Scientist: The target is an RNA polymerase sigma factor 70 region 4 type 2 domain-containing protein: MVKGVRKQDFWVYDTYPCSKFSISVESIKVIIENEILYQALDMLSGKRLEIILLSYFVELTDKEIGKIMSIPKSSVQYNRNVALQQMRKMMEEYTKE

The starting antibody Fv, with each chain numbered sequentially, is: VH: EVQLVESGGGLVQPGGSLRLSCAASGLTFSDYRMRWVRQAPGKGLEWVSLISAFGFALYADSVKGRFIISRHNSKNILYLQMNSLRAEDTAVYFCARSEPISRRYVWGQGTAVTVSA VL: DIQLTQSPSFLSASVGDRVTITCRASQGILYYLAWYQQKPGRAPKLLIYAASKLQSGVPSRFSGSGSGTVFTLTISSLQPEDFATYYCQQSYDYPETFGQGTKLEIK

Predicted complex (target, then binder):
């Protein structure tokens, strides 16, 4: 499945007629329909964006991601957690508008 | 056609302040992350600051605490408030729009800032 | 911070030559690398993004390759309008740093 970051936390549906944004990860096209989520993803560094997309859209394990990116599993876990915290903060600030 | 036009540059004394503006046209400004990048005379490019579509900002260490990036989405204007200016801040300042995710930059033509006594 | 080192810093070549510029990153950056062209007194112009993807409107004589830590920009047949300074730029980690530039002059 190439939709959503996590079904419980950051759910994105392939729905029409909502706004659509696409991202390519490992030759798989990912559709983001939530503008707030798309903007939060856009703000991440390339490293953290790669980790989020591989983890939640491609659904790879942290071990598999570490292999692809040539970094330790613990670094993947750390950067994934930091990315989620940053995204949560940005999304909360957007909704205060 | 996307156009980015910087203004507000000029000559200023050390310790002074300037506010740079970047007027954007040909795009839905509120959808885009924006940046300032500078180039000192005869030198390479240096990232200065960026701001997300909804106002989250990051700064280079060399300007943190002195420069403030902001945006006025309904006016399609990006700002850079530069305070406590130093000689090393002398540069051409470019605003740039990045395509979401792909990180493709479209640049303005720049505005020159000179900090000298 | 991720340091990008370009080689050569200066290059002189003739119209029609094949030119290669190299960018080395201080750590792996996957494909998060772009190439920009800047002519004197003008803003940088995007040539290549995501290491190897050609920007719309850029001549096909420009190409990019590489991944990880070593990347190349190639101009297959140099034209008079190609003399400029070329910069690589990474977006893998903040701050998004640039290489020091490669100045390309026509013989």
């Amino acid at each position: 499945m190439v939709k959503g970051v996590r079904k419980q936390d950051f759910w994105v549906y392939d729905t029409y007629p909502c706004s659509k944004f696409s991202i390519s990860v490992e030759s798989i096209k990912v559709i983001i329909e939530n503008e707030i989520l798309y903007q939060a993803l856009d703000m991440l560094s390339g490293k953290r964006l790669e980790i989020i997309l591989l983890s939640y859209f491609v659904e790879l394990t942290d071990k598999e991601i570490g292999k692809i990116m040539s970094i330790p599993k613990s670094s993947v876990q750390y950067n994934r957690n930091v990315a989620l915290q940053q995204m949560r903060k940005m999304m909360e600030e957007y909704t205060k508008e | 056609e996307v156009q980015l036009v910087e203004s507000g540059g000029g000559l200023v004394q050390p310790g002074g302040s300037l506010r740079l503006s970047c007027a954007a046209s040909g795009l839905t400004f509120s959808d885009y992350r924006m940046r300032w990048v500078r180039q000192a005379p005869g030198k390479g490019l240096e990232w200065v600051s960026l701001i997300s579509a909804f106002g989250f900002a990051l700064y280079a260490d060399s300007v943190k605490g002195r420069f403030i990036i902001s945006r006025h989405n309904s006016k399609n204007i990006l700002y850079l408030q530069m305070n406590s200016l130093r000689a090393e801040d002398t540069a051409v300042y470019f605003c740039a729009r990045s395509e979401p995710i792909s990180r493709r930059y479209v640049w303005g033509q720049g505005t020159a800032v000179t900090v000298s006594a | 911070d991720i340091q990008l080192t370009q080689s050569p810093s200066f290059l002189s070549a003739s119209v029609g030559d094949r030119v290669t510029i190299t960018c080395r990153a201080s750590q792996g950056i996957l494909y998060y690398l772009a190439w920009y062209q800047q002519k004197p007194g003008r803003a940088p112009k995007l040539l290549i993004y995501a290491a190897s993807k050609l920007q719309s409107g850029v001549p096909s004589r420009f190409s990019g390759s590489g991944s990880g830590t070593v990347f190349t920009l190639t101009i297959s047949s140099l034209q008079p309008e190609d003399f400029a300074t070329y910069y690589c730029q990474q977006s893998y980690d903040y701050p998004e740093t640039f290489g020091q530039g490669t100045k390309l002059e026509i013989k």

Colleague: Every structure and effect here is computed rather than measured, resting on a model's assessment of the predicted interface.

Scientist: What about heavy P100I with light Y31F and Y94R?

Colleague: Heavy P100 touches target Y38, light Y31 hydrogen-bonds to target E50, and light Y94 to the target's M43 backbone. The variant is predicted to weaken binding greatly. No reliable pose emerges, though losing the tyrosine hydroxyls may contribute.

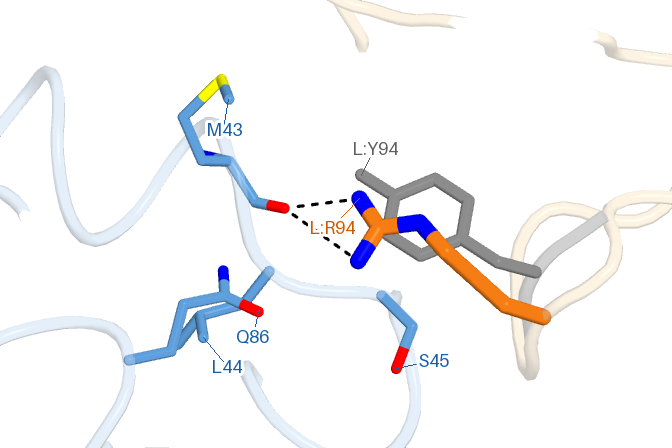
Light Y94R near target M43, L44 and S45, with the old side chain gray, the new orange and target residues blue. Only one of the repeated predictions is pictured each time, with dashes for its possible hydrogen bonds; the text counts only contacts that most of the models share.

Scientist: And heavy R33K and A53L with light L30D and Y31S?

Colleague: Heavy R33 forms a salt bridge with target D42, heavy A53 grazes target Q39, and both light residues contact target E50. Affinity is expected to fall sharply. The pose is uncertain, but an aspartate beside E50 could be repelled.

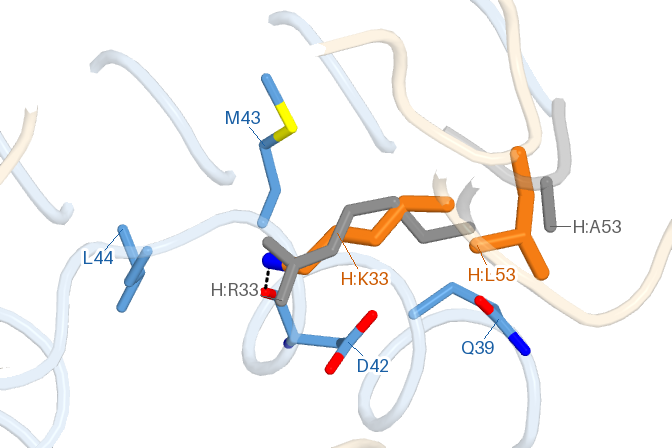
Heavy R33K and A53L near target Q39, D42 and M43.

Scientist: What does heavy I101F do alone?

Colleague: The isoleucine, in CDR-H3, sits against target I23, Y38, L41, D42 and L49. Phenylalanine is expected to enhance affinity greatly, making this the incumbent. It keeps those neighbours and its backbone hydrogen bond to D42, so the larger ring probably fills this mostly hydrophobic pocket better.

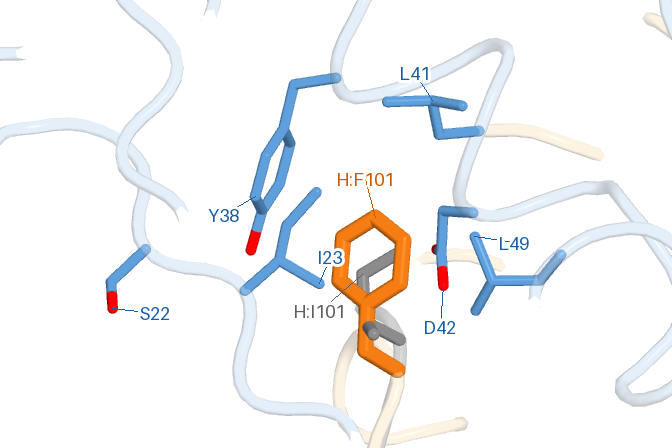
Heavy I101F among target I23, Y38, L41, D42 and L49.

Scientist: Suppose we add heavy S52L and F54W with light Y32K and Y92F?

Colleague: Heavy S52 touches target M43, and heavy F54 target E35, Q39 and Y94. Light Y32 hydrogen-bonds to target G46 and E50, and light Y92 to target G46 and K47. This is expected to hurt badly. Light K32 pairs with E50, but the pose shifts and heavy R33 and L50 lose M43, perhaps through crowding.

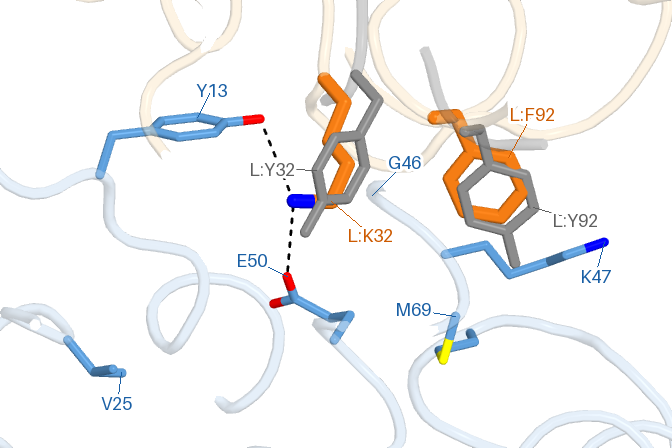
Light Y92F and Y32K near target G46, K47, E50 and M69.

Scientist: How about light L30F?

Colleague: The leucine rests on target E50 and M69. Predicted binding is essentially unchanged, so the incumbent stays. The ring also reaches target I68, apparently to little benefit.

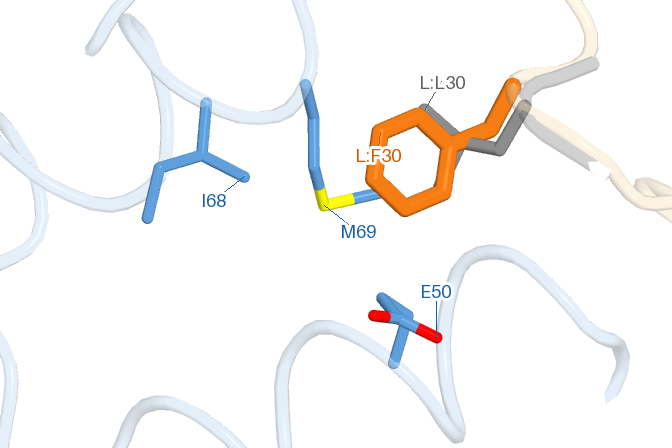
Light L30F beside target E50, I68 and M69.

Scientist: And heavy T28R?

Colleague: This CDR-H1 threonine has no consistent target contact. The change is expected to leave affinity about level and is not kept. Arginine finds no steady partner either, which likely explains it.

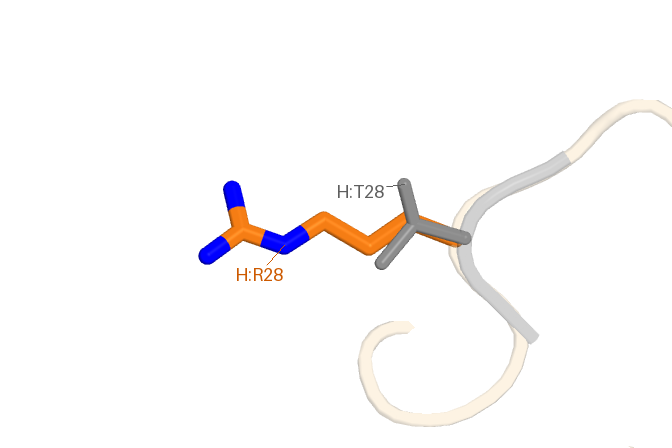
Heavy T28R, with no target residue near enough to draw.

Scientist: What of heavy L50Y and F56P with light Y92E?

Colleague: Both heavy residues touch target M43, with F56 also reaching target K89 and M90, while light Y92 lies against target K47 and M69. Binding is predicted to weaken severely. Without a dependable pose, I can only suspect the loss of two aromatic surfaces.

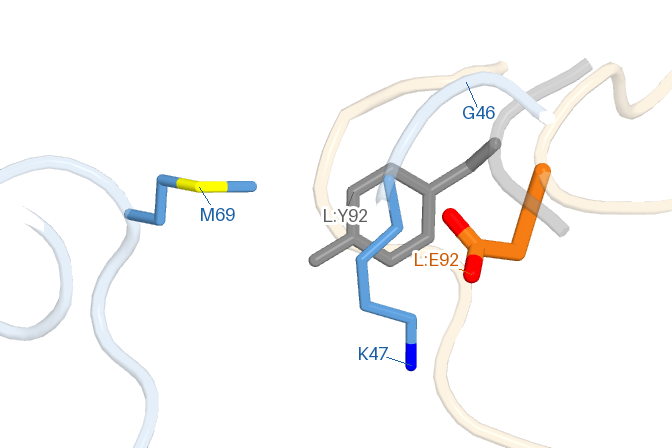
Light Y92E near target G46, K47 and M69.

Scientist: What happens with light Y32I, Y92W and Y94S?

Colleague: These tyrosines hydrogen-bond along the target backbone at M43, G46 and K47, and light Y32 also bonds to target E50. Replacing them is expected to reduce affinity steeply. The new placement is unclear, but isoleucine cannot make side-chain hydrogen bonds, and serine may be too short.

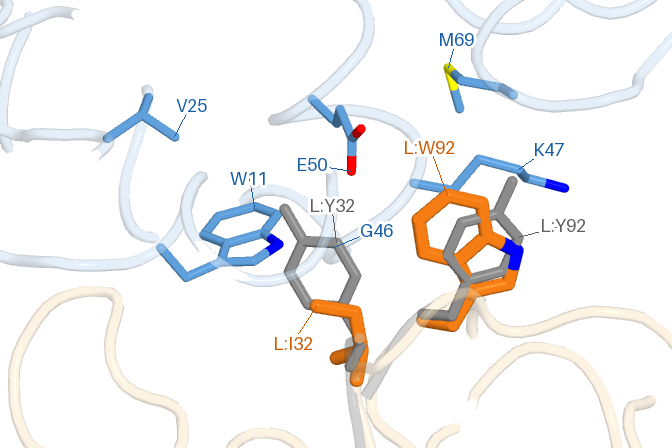
Light Y92W and Y32I near target G46, K47, E50 and M69.

Scientist: And heavy D31N and R33Q together with light L30F?

Colleague: Heavy D31 skims target Q39, heavy R33 pairs with target D42, and light L30 meets target E50 and M69. The combination is predicted to strengthen binding and becomes the incumbent. In a shifted pose, the heavy N31 backbone bonds to Q39, heavy Q33 holds the D42 backbone, and heavy R103 takes over the salt bridge. Light F30 again reaches target I68 but was neutral alone, suggesting the heavy changes matter, separately or in combination.

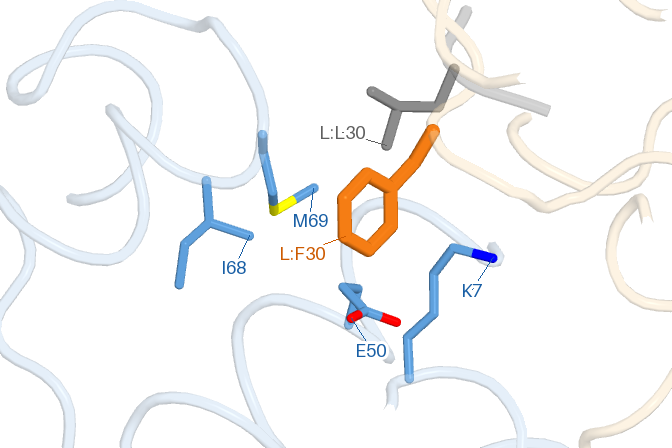
Light L30F near target K7, E50, I68 and M69.

Scientist: What about heavy T28R, F54L and F56W with light Y32R?

Colleague: Heavy T28 has no steady partner, heavy F54 touches target Q39, M90 and Y94, and heavy F56 target M43. Light Y32 bonds to target G46 and E50. This set is expected to help, and all four changes carry forward. The pose moves, heavy L54 reaches target I36, and heavy W56 spans target Q39, A40, M43, M90 and Y94. Light R32 forms a salt bridge with E50, while heavy R28 remains unengaged. Broader packing and charge pairing are both plausible causes, but neither is isolated.

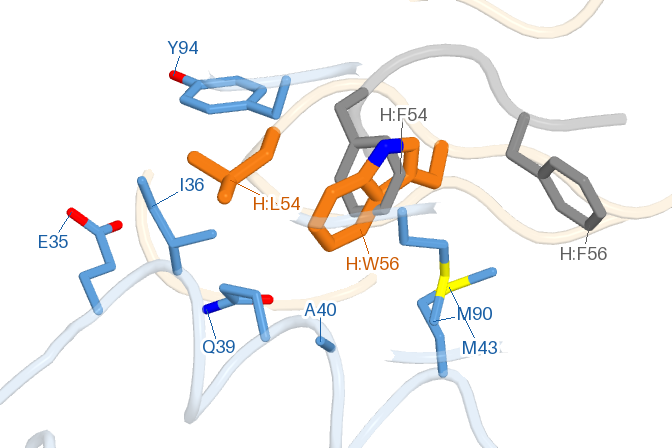
Heavy F54L and F56W near target I36, Q39, A40, M43, M90 and Y94.

Scientist: What if heavy Q33R restores the arginine?

Colleague: Glutamine lies against target D42 and bonds to its backbone. Reverting is expected to reduce affinity. Arginine keeps only the hydrogen bond and regains no salt bridge, perhaps because heavy R103 already serves that charge.

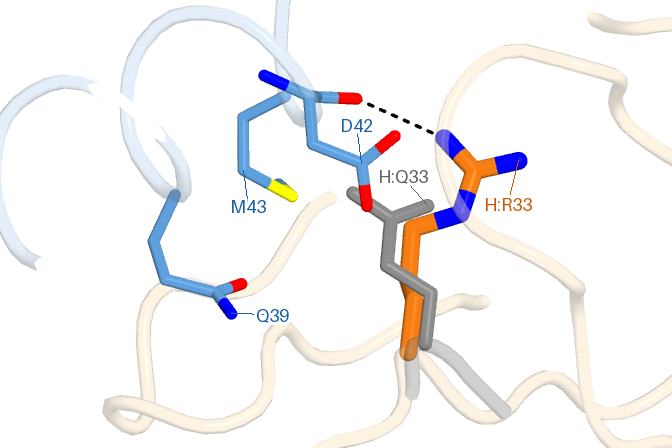
Heavy Q33R beside target Q39, D42 and M43.

Scientist: And heavy Q33Y?

Colleague: Starting from the same glutamine contacts with target D42, this is predicted to weaken binding greatly. Tyrosine bonds to the target backbone at Q39 and M43 instead, and heavy L54 loses target I36. Bulk may matter, but the contacts do not explain so large a drop.

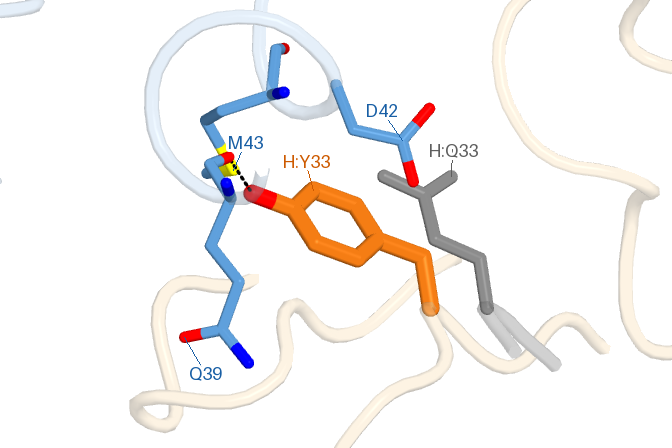
Heavy Q33Y beside target Q39, D42 and M43.

Scientist: How does heavy L54N fare with light Y31L and S91A?

Colleague: Heavy L54 covers target I36, Q39 and Y94, light Y31 bonds to target E50, and light S91 grazes target G46. A large loss of affinity is expected. The pose shifts, heavy N54 makes only glancing contact, and light L31 trades E50 for target W11. Heavy W56 also loses target Q39 and A40, so both chains probably grip less well.

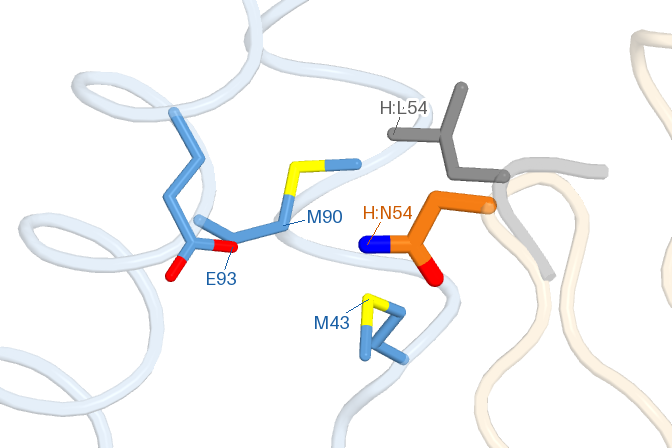
Heavy L54N near target M43, M90 and E93, with the old binder overlaid on the new pose.

Scientist: And heavy N31Y with light F30E, Y92V and D93H?

Colleague: Heavy N31 bonds to target Q39, light F30 and Y92 share target M69, and light D93 brushes target S45. The variant is expected to hurt considerably. In an altered pose, light E30 meets target K47, heavy Y31 meets target F21, and light V92 scarcely engages. Light Y31 also loses target E50. Removing the rings around M69 may unseat the light chain.

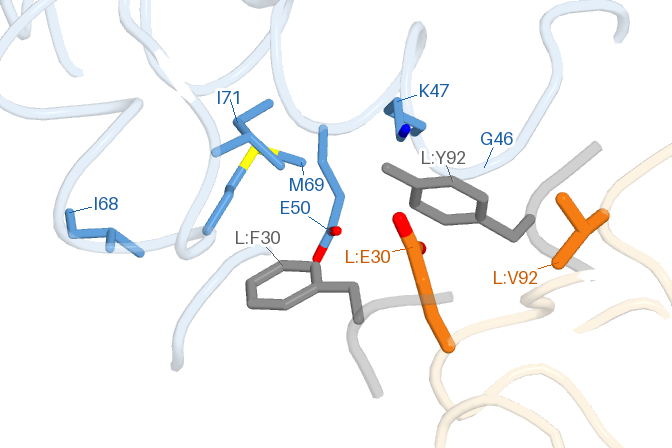
Light F30E and Y92V near target K47, E50, I68 and M69.

Scientist: What about heavy N31D with light R32K, S91G and Y92F?

Colleague: Heavy N31 bonds to target Q39, light R32 pairs with target E50, light S91 skims target G46, and light Y92 holds target G46, K47 and M69. Binding is predicted to weaken. Light K32 keeps the salt bridge, light F92 keeps its contacts, and light G91 bonds to G46. However, the Q39 bond disappears and heavy P100 leaves target Y38, which may outweigh the gains.

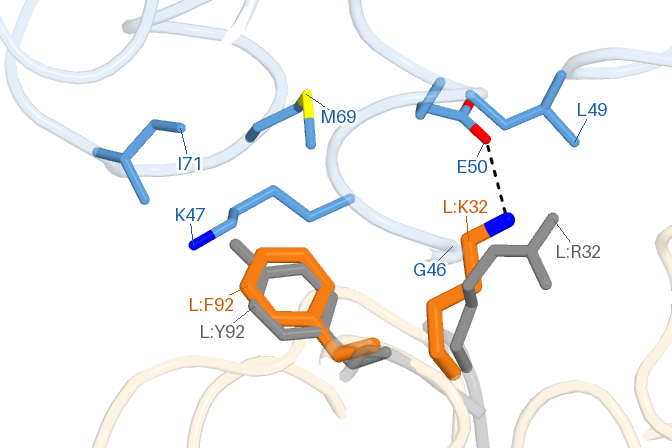
Light Y92F and R32K near target G46, K47, E50 and M69.

Scientist: Which design comes out best?

Colleague: The incumbent carries heavy T28R, D31N, R33Q, F54L, F56W and I101F, plus light L30F and Y32R. It is predicted to bind far more strongly than the start: VH: EVQLVESGGGLVQPGGSLRLSCAASGLRFSNYQMRWVRQAPGKGLEWVSLISALGWALYADSVKGRFIISRHNSKNILYLQMNSLRAEDTAVYFCARSEPFSRRYVWGQGTAVTVSA VL: DIQLTQSPSFLSASVGDRVTITCRASQGIFYRLAWYQQKPGRAPKLLIYAASKLQSGVPSRFSGSGSGTVFTLTISSLQPEDFATYYCQQSYDYPETFGQGTKLEIK

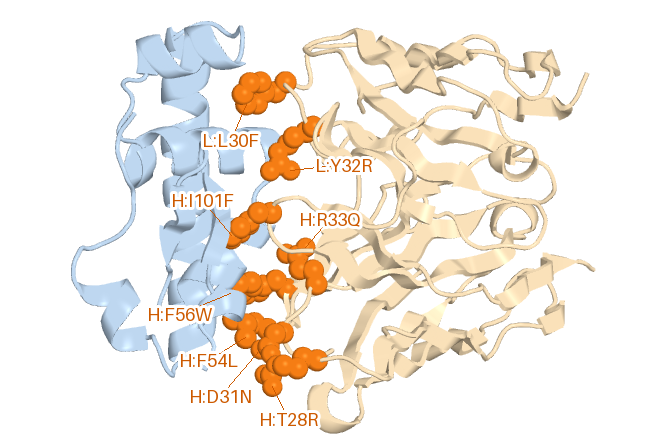
The final complex, with the target pale blue, the binder pale orange and changed side chains as orange spheres.

Scientist: So what does this target want from a binder?

Colleague: Most clearly, the predictions favor phenylalanine at heavy 101, against target I23, Y38, L41 and L49. They prefer glutamine to arginine or tyrosine at heavy 33 once heavy R103 pairs with target D42.

Less directly, grouped changes support asparagine at heavy 31, leucine at heavy 54 and tryptophan at heavy 56 around target Q39 and M43. They also favor light Y31 and R32 facing target E50, an aromatic at light 92 against target K47 and M69, and light Y94 bonding to the target backbone.

They discourage combinations that strip these aromatics, put acids at light 30 or 92, or enlarge heavy 50 or 52 beside target M43. An extra contact alone does not guarantee better predicted binding.